# Side-chain changes in an antibody against a peptidase M4 domain protein

The target is a peptidase M4 C-terminal domain-containing protein from Paramoeba aestuarina.

Target sequence: MRGTADNGGVHENSGIANLAYVLTVQGGVQPQLKSDEYVIPVGVTMSQQIYYLGFTHYLGHTSDFVDARVATVQAANTLYPDNYQVVDSTGNAWTAVGVVENN

Starting Fv, numbered sequentially along its heavy (H:) and light (L:) chains: VH: EVQLVESGGGLVKPGGSLRLSCAASGFTLDGLWLNWVRQAPGKGLEWVGRIKPKVIGYPTDYAAPVKGRFTISRDDSKNTLYLQMNSLKSEDTAVYYCTTMELNIYDYVYSEYWGQGTLVTVSS VL: QSVLTQPPSVSGAPGQRVTISCTGSSSNIGGGNSVYWYQQLPGTAPKLIIYGNSKRPSGVPDRFSASKSGPSASLAITGLQAEDEADYYCQSLDDSLNYLRVFGTGTKVTVL

Predicted starting complex, target first:
């Protein structure tokens, strides 16, 4: 998350999740990314299922963006475990928007 | 120490029924897709069917040759997968394997576990 | 229906390189579905050696490698060793079959 002009970054933080979703759907080469955050598209049908299941079953009401990443990757693995690319792209979309897992 | 163990294979006459079990230890089946794969003697691998986890309602899918005759179920409290085989035919003769994948969601490395297989022989 | 086609056999001397082709269609490999490879040693259950087109599970030596191009995939074994003598299967999902698993026809690798 880059600096904020709102009250504690709430508005810009909700945009981060929307961008992760869009990158999961459409894929993309992020021009400002310097690493392997390349995202191969999953398409709208699978992405909708992943985010719906992730946010309704795996995400708590007090969760942060790292929790959202884990929830959606878990949902992708639950829905499409035989499709490595779908699971990998779901996680890479979060990496591309700066949400990575803590050690 | 991760292990899948199939049991329940044996000799059965055409038209008969048989129920296979697959017990897991060292990991939890809950949340995983579970598959049955078979291999006729001297032949290749053939996917039989799968059952998906409770969180999405236990959906099942079957290969065309077994659809309507085989039923896959699971009991997550017993960490066990089942295959009910009805109306058995000679072409169902095979070693039956249970298999599943487990994803490490932090590094995206899949592990795939297979049992040793149980032989089903359908013969007159 | 959907079939992933492999040569029935390939052979090589110890230390040599062998490749195994796996040819699918637009509904499976050609439609963007990932390719998995299995090794089955005689008398044993299959073992996953490649997932996600080209990735190796822990413990699989780097002399096993794989790639995918269009509707086809290839497994390469370099530095061929006696213990590599086994049957090898590719596997993908098939979109026309509602993303069911389809296996390749299998390839026997013989070490001369």

Every structure and outcome below was predicted by computer, and none was measured.

## 1. L:Leu100Gln

The starting design served as the first template. Its L:Leu100, in CDR-L3, had no stable contact with the target. The mutant ranked about level with the template. Glutamine found no partner either, so polarity probably mattered little here, although H:Ile105 picked up a contact with target Gln74.

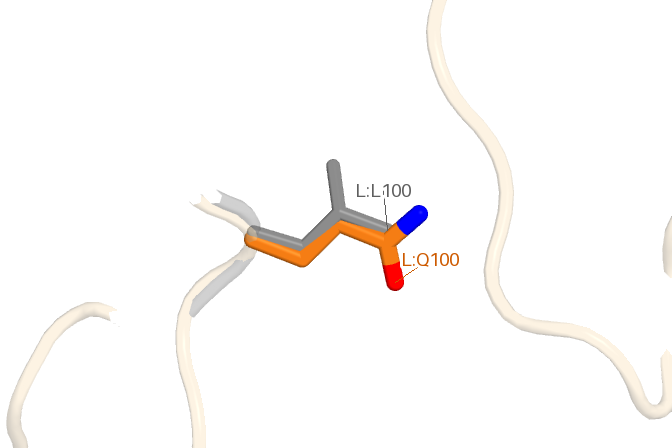
L:Leu100Gln, with the old side chain gray and the new one orange; target residues, blue in these close-ups, are too distant to appear. The close-ups each come from a single predicted structure, whose polar contacts are dashed; the text goes by what most predictions agree on, which may be fewer bonds.

## 2. H:Pro53His

H:Pro53, in CDR-H2, only grazed target Thr78. Histidine left the ranking essentially unchanged. Its ring rested against Thr78 and H:Arg50 formed a salt bridge with target Asp82, but H:Tyr108 and H:Tyr110 lost their hydrogen bonds. Gains and losses may have cancelled, and the template was kept.

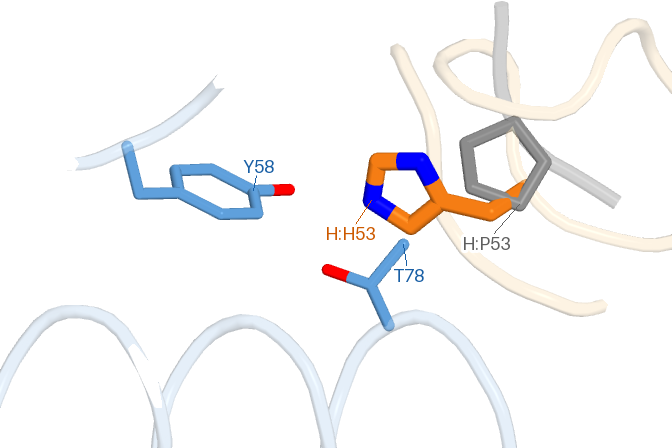
H:Pro53His beside target Tyr58 and Thr78.

## 3. H:Trp33Leu/L:Tyr51Met

H:Trp33, in CDR-H1, hydrogen-bonded to the backbone of target Thr78 and lay against Leu79, Pro81 and Asp82, where a helix runs into a loop. The framework residue L:Tyr51 touched target Tyr84.

This mutant underperformed in silico. Methionine still reached Tyr84, but leucine retained only Pro81. Losing the broad indole and its hydrogen-bond donor was the likelier cause, though the changes were not separated.

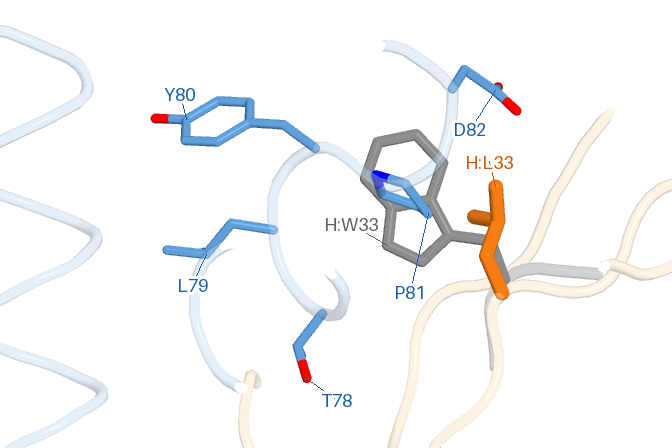
H:Trp33Leu against the target stretch from Thr78 to Asp82.

## 4. L:Gly52Phe

L:Gly52, in CDR-L2, made only glancing contact with target Tyr84. Adding a phenyl ring produced no clear change in rank. The ring met target Asp82 and Tyr84, while H:Tyr108 lost its contacts with Arg69 and Val73. The bulk seemed to be accommodated by a shift that gave up as much as it gained.

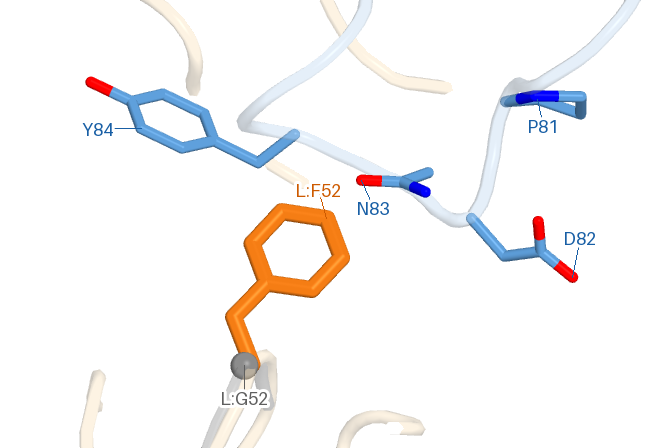
L:Gly52Phe near target Asp82 and Tyr84, with the old binder overlaid on the new pose.

## 5. H:Pro53Leu/L:Leu93Ile

H:Pro53 lay at the margin of target Thr78, and L:Leu93, in CDR-L3, touched the target loop at Asp82 and Asn83. The pair ranked worse than the template.

Leucine reached Thr78, as histidine had, but isoleucine kept only Asp82, and H:Tyr108 again let go of the target. Branching nearer the backbone may have suited L:93 poorly, but either change could have been responsible.

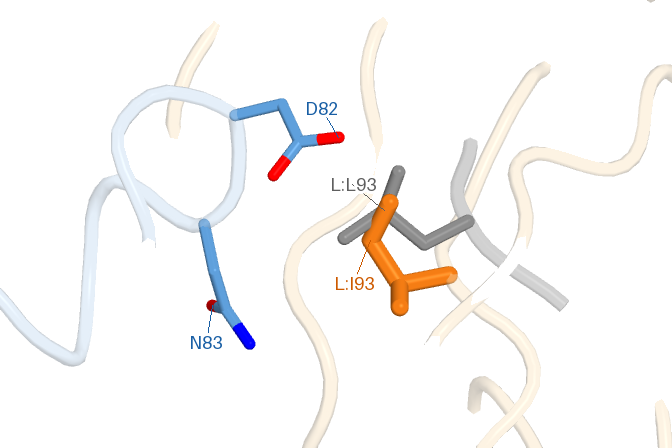
L:Leu93Ile next to target Asp82 and Asn83.

## 6. H:Val55Gln

H:Val55, in CDR-H2, leaned on His57 in a target helix. With glutamine there, the design ranked worse. The His57 contact persisted and nothing else shifted, so the contacts did not explain the drop. A flexible amide may simply have been a poorer partner for the ring than a compact hydrophobic group.

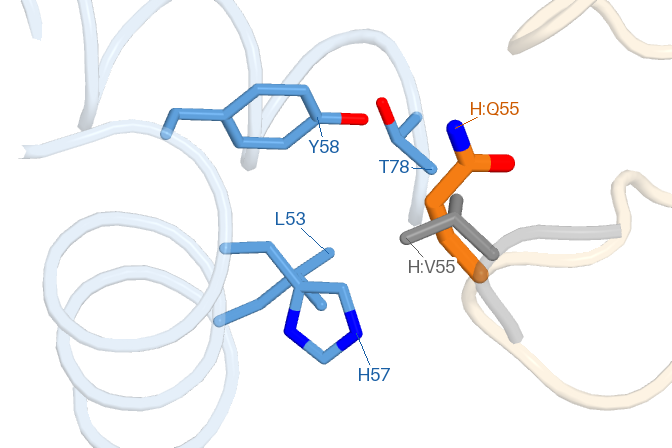
H:Val55Gln among target Leu53, His57, Tyr58 and Thr78.

## 7. H:Tyr108Lys/H:Tyr110Asp

Both tyrosines belonged to CDR-H3. H:Tyr108 hydrogen-bonded to target Arg69 and touched Val73, while H:Tyr110 hydrogen-bonded to the Pro81 backbone and lay against Tyr84.

The mutant ranked far worse, and no reliable binding pose emerged. Plausibly, charged groups could not replace aromatic rings over these largely nonpolar surfaces, and lysine may also have been repelled by Arg69. The share of each change remained unknown.

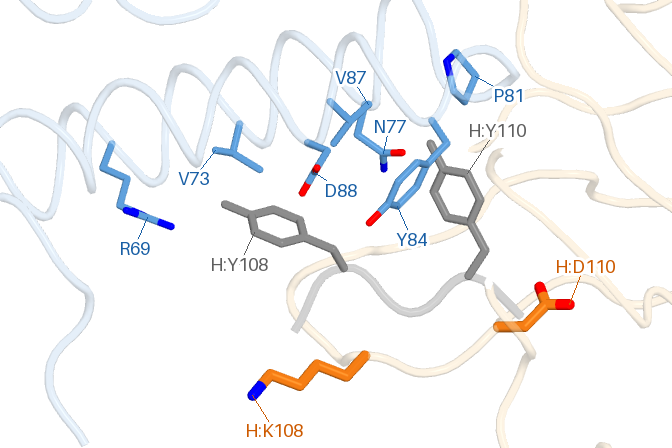
H:Tyr108Lys/H:Tyr110Asp overlaid on the template's pose, near target Arg69, Val73, Pro81 and Tyr84.

## 8. H:Ile56Phe/L:Tyr36Leu

H:Ile56, in CDR-H2, made a hydrophobic contact with target Leu79. L:Tyr36, in CDR-L1, touched target Asp82 and hydrogen-bonded to the backbones of Asp82 and Tyr84.

In silico, the combination underperformed badly and could not be placed on the target with confidence. Phenylalanine may have crowded Leu79, and leucine offered neither the reach nor the hydroxyl of tyrosine. Either could have unsettled the complex.

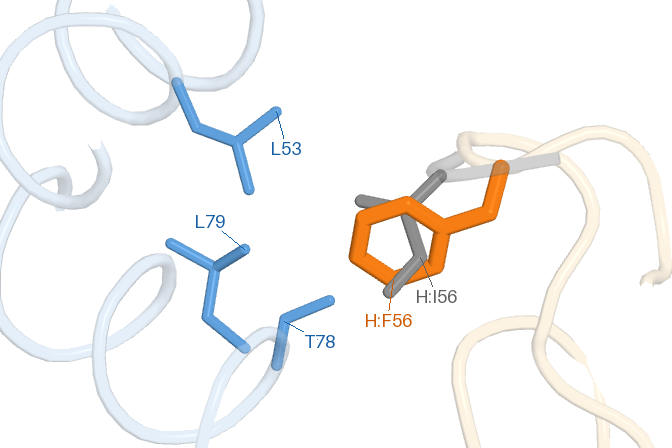
H:Ile56Phe with target Leu53, Thr78 and Leu79.

## 9. H:Arg50Ile/H:Tyr106Lys

H:Arg50, in CDR-H2, just brushed target Asp82, and H:Tyr106, in CDR-H3, did the same at target Glu101. Changing both gave a worse rank.

Isoleucine made no lasting contact, lysine formed no salt bridge with Glu101, and H:Tyr110 slipped off target Tyr84. Removing a positive charge near Asp82 may have hurt, as may losing a ring that supported CDR-H3.

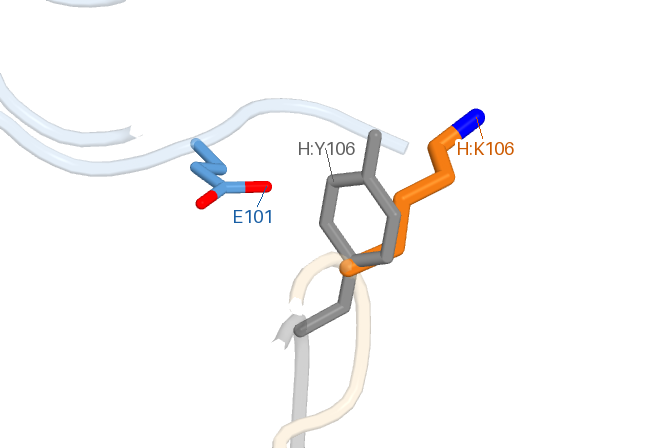
H:Tyr106Lys near target Glu101.

## 10. L:Tyr36Trp

This time L:Tyr36, with its hydrogen bonds to the backbones of target Asp82 and Tyr84, was changed alone. The mutant ranked on a par with the template, which stayed in place.

Tryptophan lost those bonds but still lay against Asp82. They were thus apparently dispensable when a large ring remained, suggesting that their loss alone had not caused the collapse of mutant 8.

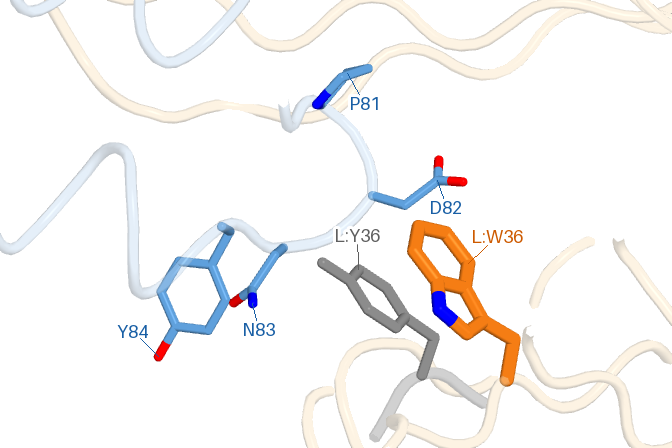
L:Tyr36Trp beside the target stretch from Pro81 to Tyr84.

## 11. L:Tyr51Asn/L:Lys55Arg

L:Tyr51 and the CDR-L2 residue L:Lys55 both rested against target Tyr84. The mutant neither outperformed nor underperformed the template to any clear degree.

Asparagine lost touch with the target, whereas arginine, another long cation, maintained the Tyr84 contact. The ring at L:51 therefore looked nonessential, at least alongside arginine, which strengthened the suspicion that H:Trp33Leu had hurt mutant 3.

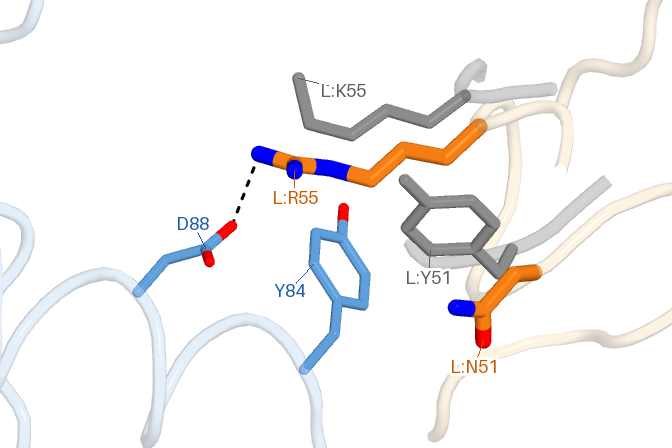
L:Tyr51Asn/L:Lys55Arg near target Tyr84 and Asp88.

## 12. H:Met101Arg/H:Leu103His

The template was still the starting design. In CDR-H3, H:Met101 skimmed target Pro81 and Asp82, and H:Leu103 touched Asn77 on a target helix. This mutant outperformed the template in silico and replaced it.

H:Arg101 formed a salt bridge with Asp82, which already paired with the light chain's L:Arg101. H:His103 hydrogen-bonded to Asn77 through its own backbone. L:Ser34 gained hydrogen bonds to target Asn83 and the Tyr84 backbone, while H:Tyr108 left Val73 and H:Tyr110 lost its bond to Pro81. Charge pairing was an attractive explanation, but neither change was tested alone.

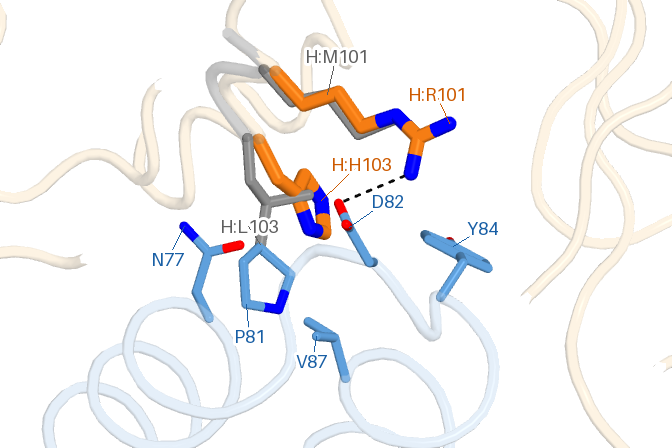
H:Met101Arg/H:Leu103His with target Asn77, Pro81, Asp82, Tyr84 and Val87.

## 13. H:Arg101Ile/L:Tyr51Arg

In the new template, H:Arg101 paired with target Asp82 and L:Tyr51 touched target Tyr84. The mutant ranked far worse and yielded no trustworthy pose.

Isoleucine could not form the salt bridge and may have placed a branched hydrophobic group against the carboxylate. Yet the starting design had docked with uncharged methionine there, so lost charge was probably not the whole story. Arginine at L:51 may also have been disruptive.

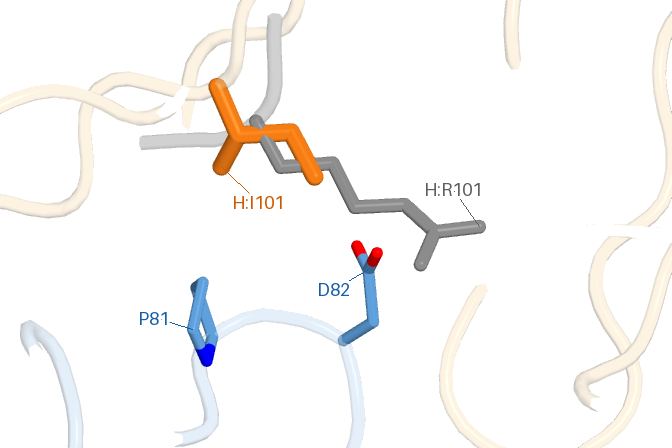
H:Arg101Ile next to target Pro81 and Asp82.

## 14. L:Ser34Asn

L:Ser34, in CDR-L1, hydrogen-bonded to target Asn83 and to the backbones of Tyr84 and Gln85, where the loop enters a helix. Asparagine underperformed serine in silico.

It touched Tyr84 but made none of those bonds, and L:Tyr36 also lost its bond to the Tyr84 backbone. Although polar, the amide was probably too long to sit where the small hydroxyl had fitted.

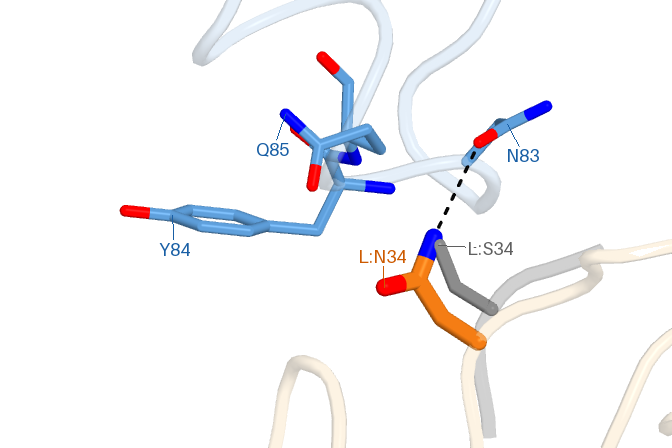
L:Ser34Asn against target Asn83, Tyr84 and Gln85.

## 15. H:His103Phe

H:His103 engaged target Asn77 through a backbone hydrogen bond, without close side-chain packing. Phenylalanine ranked better, and this mutant became the template.

The backbone bond survived, and the ring now nestled against target Asn77, Tyr84 and Val87. L:Ser34 also added a backbone hydrogen bond to Asn83. As the only change, phenylalanine earned the credit, probably because its larger, nonpolar ring filled the space between the target helices better than leucine or histidine had.

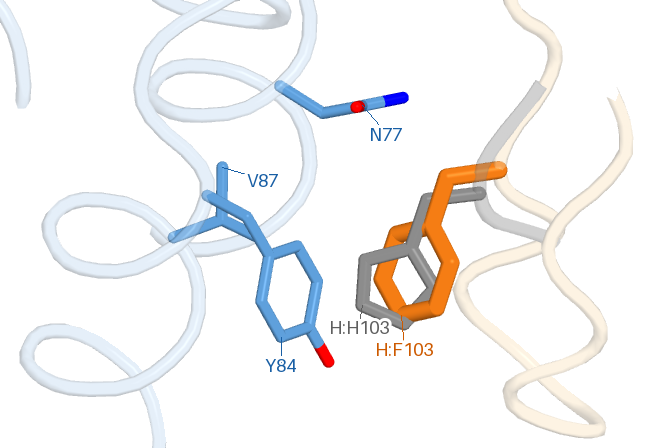
H:His103Phe among target Asn77, Tyr84 and Val87.

## 16. H:Trp33Val/L:Tyr99Val

H:Trp33 still bonded to the backbone of target Thr78 and covered Leu79, Pro81 and Asp82. L:Tyr99, in CDR-L3, had no persistent target contact. The double valine mutant ranked worse than the template.

H:Val33 reached only Pro81, echoing leucine in mutant 3, and L:Val99 remained out of contact. CDR-H2 gained contacts, but H:Phe103 lost Tyr84 and its bond to Asn77. Shrinking H:33 was again the likelier cause, though an indirect effect from L:99 could not be excluded.

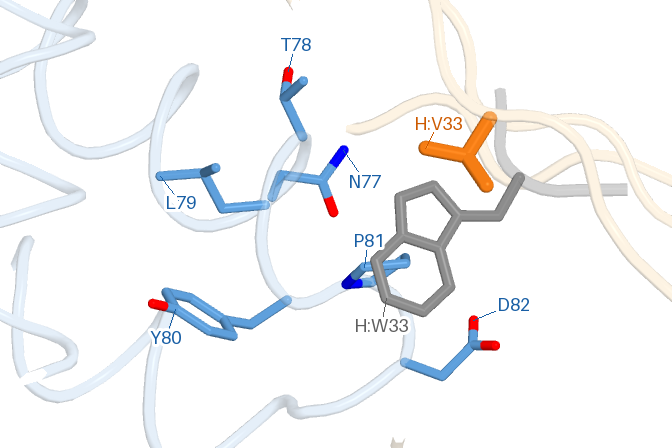
H:Trp33Val along the target stretch from Asn77 to Asp82.

## The final design and what the target favors

The best design was mutant 15, which carried H:Met101Arg/H:Leu103Phe relative to the start. It ranked far better than the starting design, and its predicted interface was moderately confident.

Final sequence: VH: EVQLVESGGGLVKPGGSLRLSCAASGFTLDGLWLNWVRQAPGKGLEWVGRIKPKVIGYPTDYAAPVKGRFTISRDDSKNTLYLQMNSLKSEDTAVYYCTTREFNIYDYVYSEYWGQGTLVTVSS VL: QSVLTQPPSVSGAPGQRVTISCTGSSSNIGGGNSVYWYQQLPGTAPKLIIYGNSKRPSGVPDRFSASKSGPSASLAITGLQAEDEADYYCQSLDDSLNYLRVFGTGTKVTVL

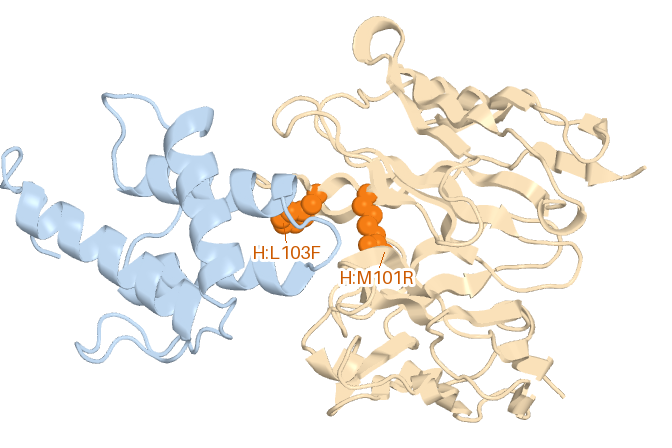
The final complex, with the target pale blue, the binder pale orange and the side chains that differ from the start as orange spheres.

The predictions favored a binder that gripped the target from Asn77 to Val87. The clearest preferences were phenylalanine at H:103, against Asn77, Tyr84 and Val87, and a small hydroxyl at L:34, bonding to Asn83 and the backbone just beyond it. Compact valine was also preferred to glutamine at H:55, beside His57.

Evidence from paired changes supported arginine at H:101, joining L:Arg101 at Asp82, and tryptophan at H:33, spanning the end of the helix and the loop. Either tyrosine or tryptophan served at L:36. H:Ile56 against Leu79, H:Tyr110 against Tyr84 and H:Ile105 along Val73, Gln74 and Asn77 extended the modelled interface.

The predictions argued against smaller aliphatic residues at H:33 and amides at L:34 or H:55. The pairs that abolished a reliable pose were the most disfavored: charges replacing H:Tyr108 and H:Tyr110, H:Ile56Phe/L:Tyr36Leu, and H:Arg101Ile/L:Tyr51Arg. Extra bulk at H:53 or L:52 added local contacts without improving predicted binding.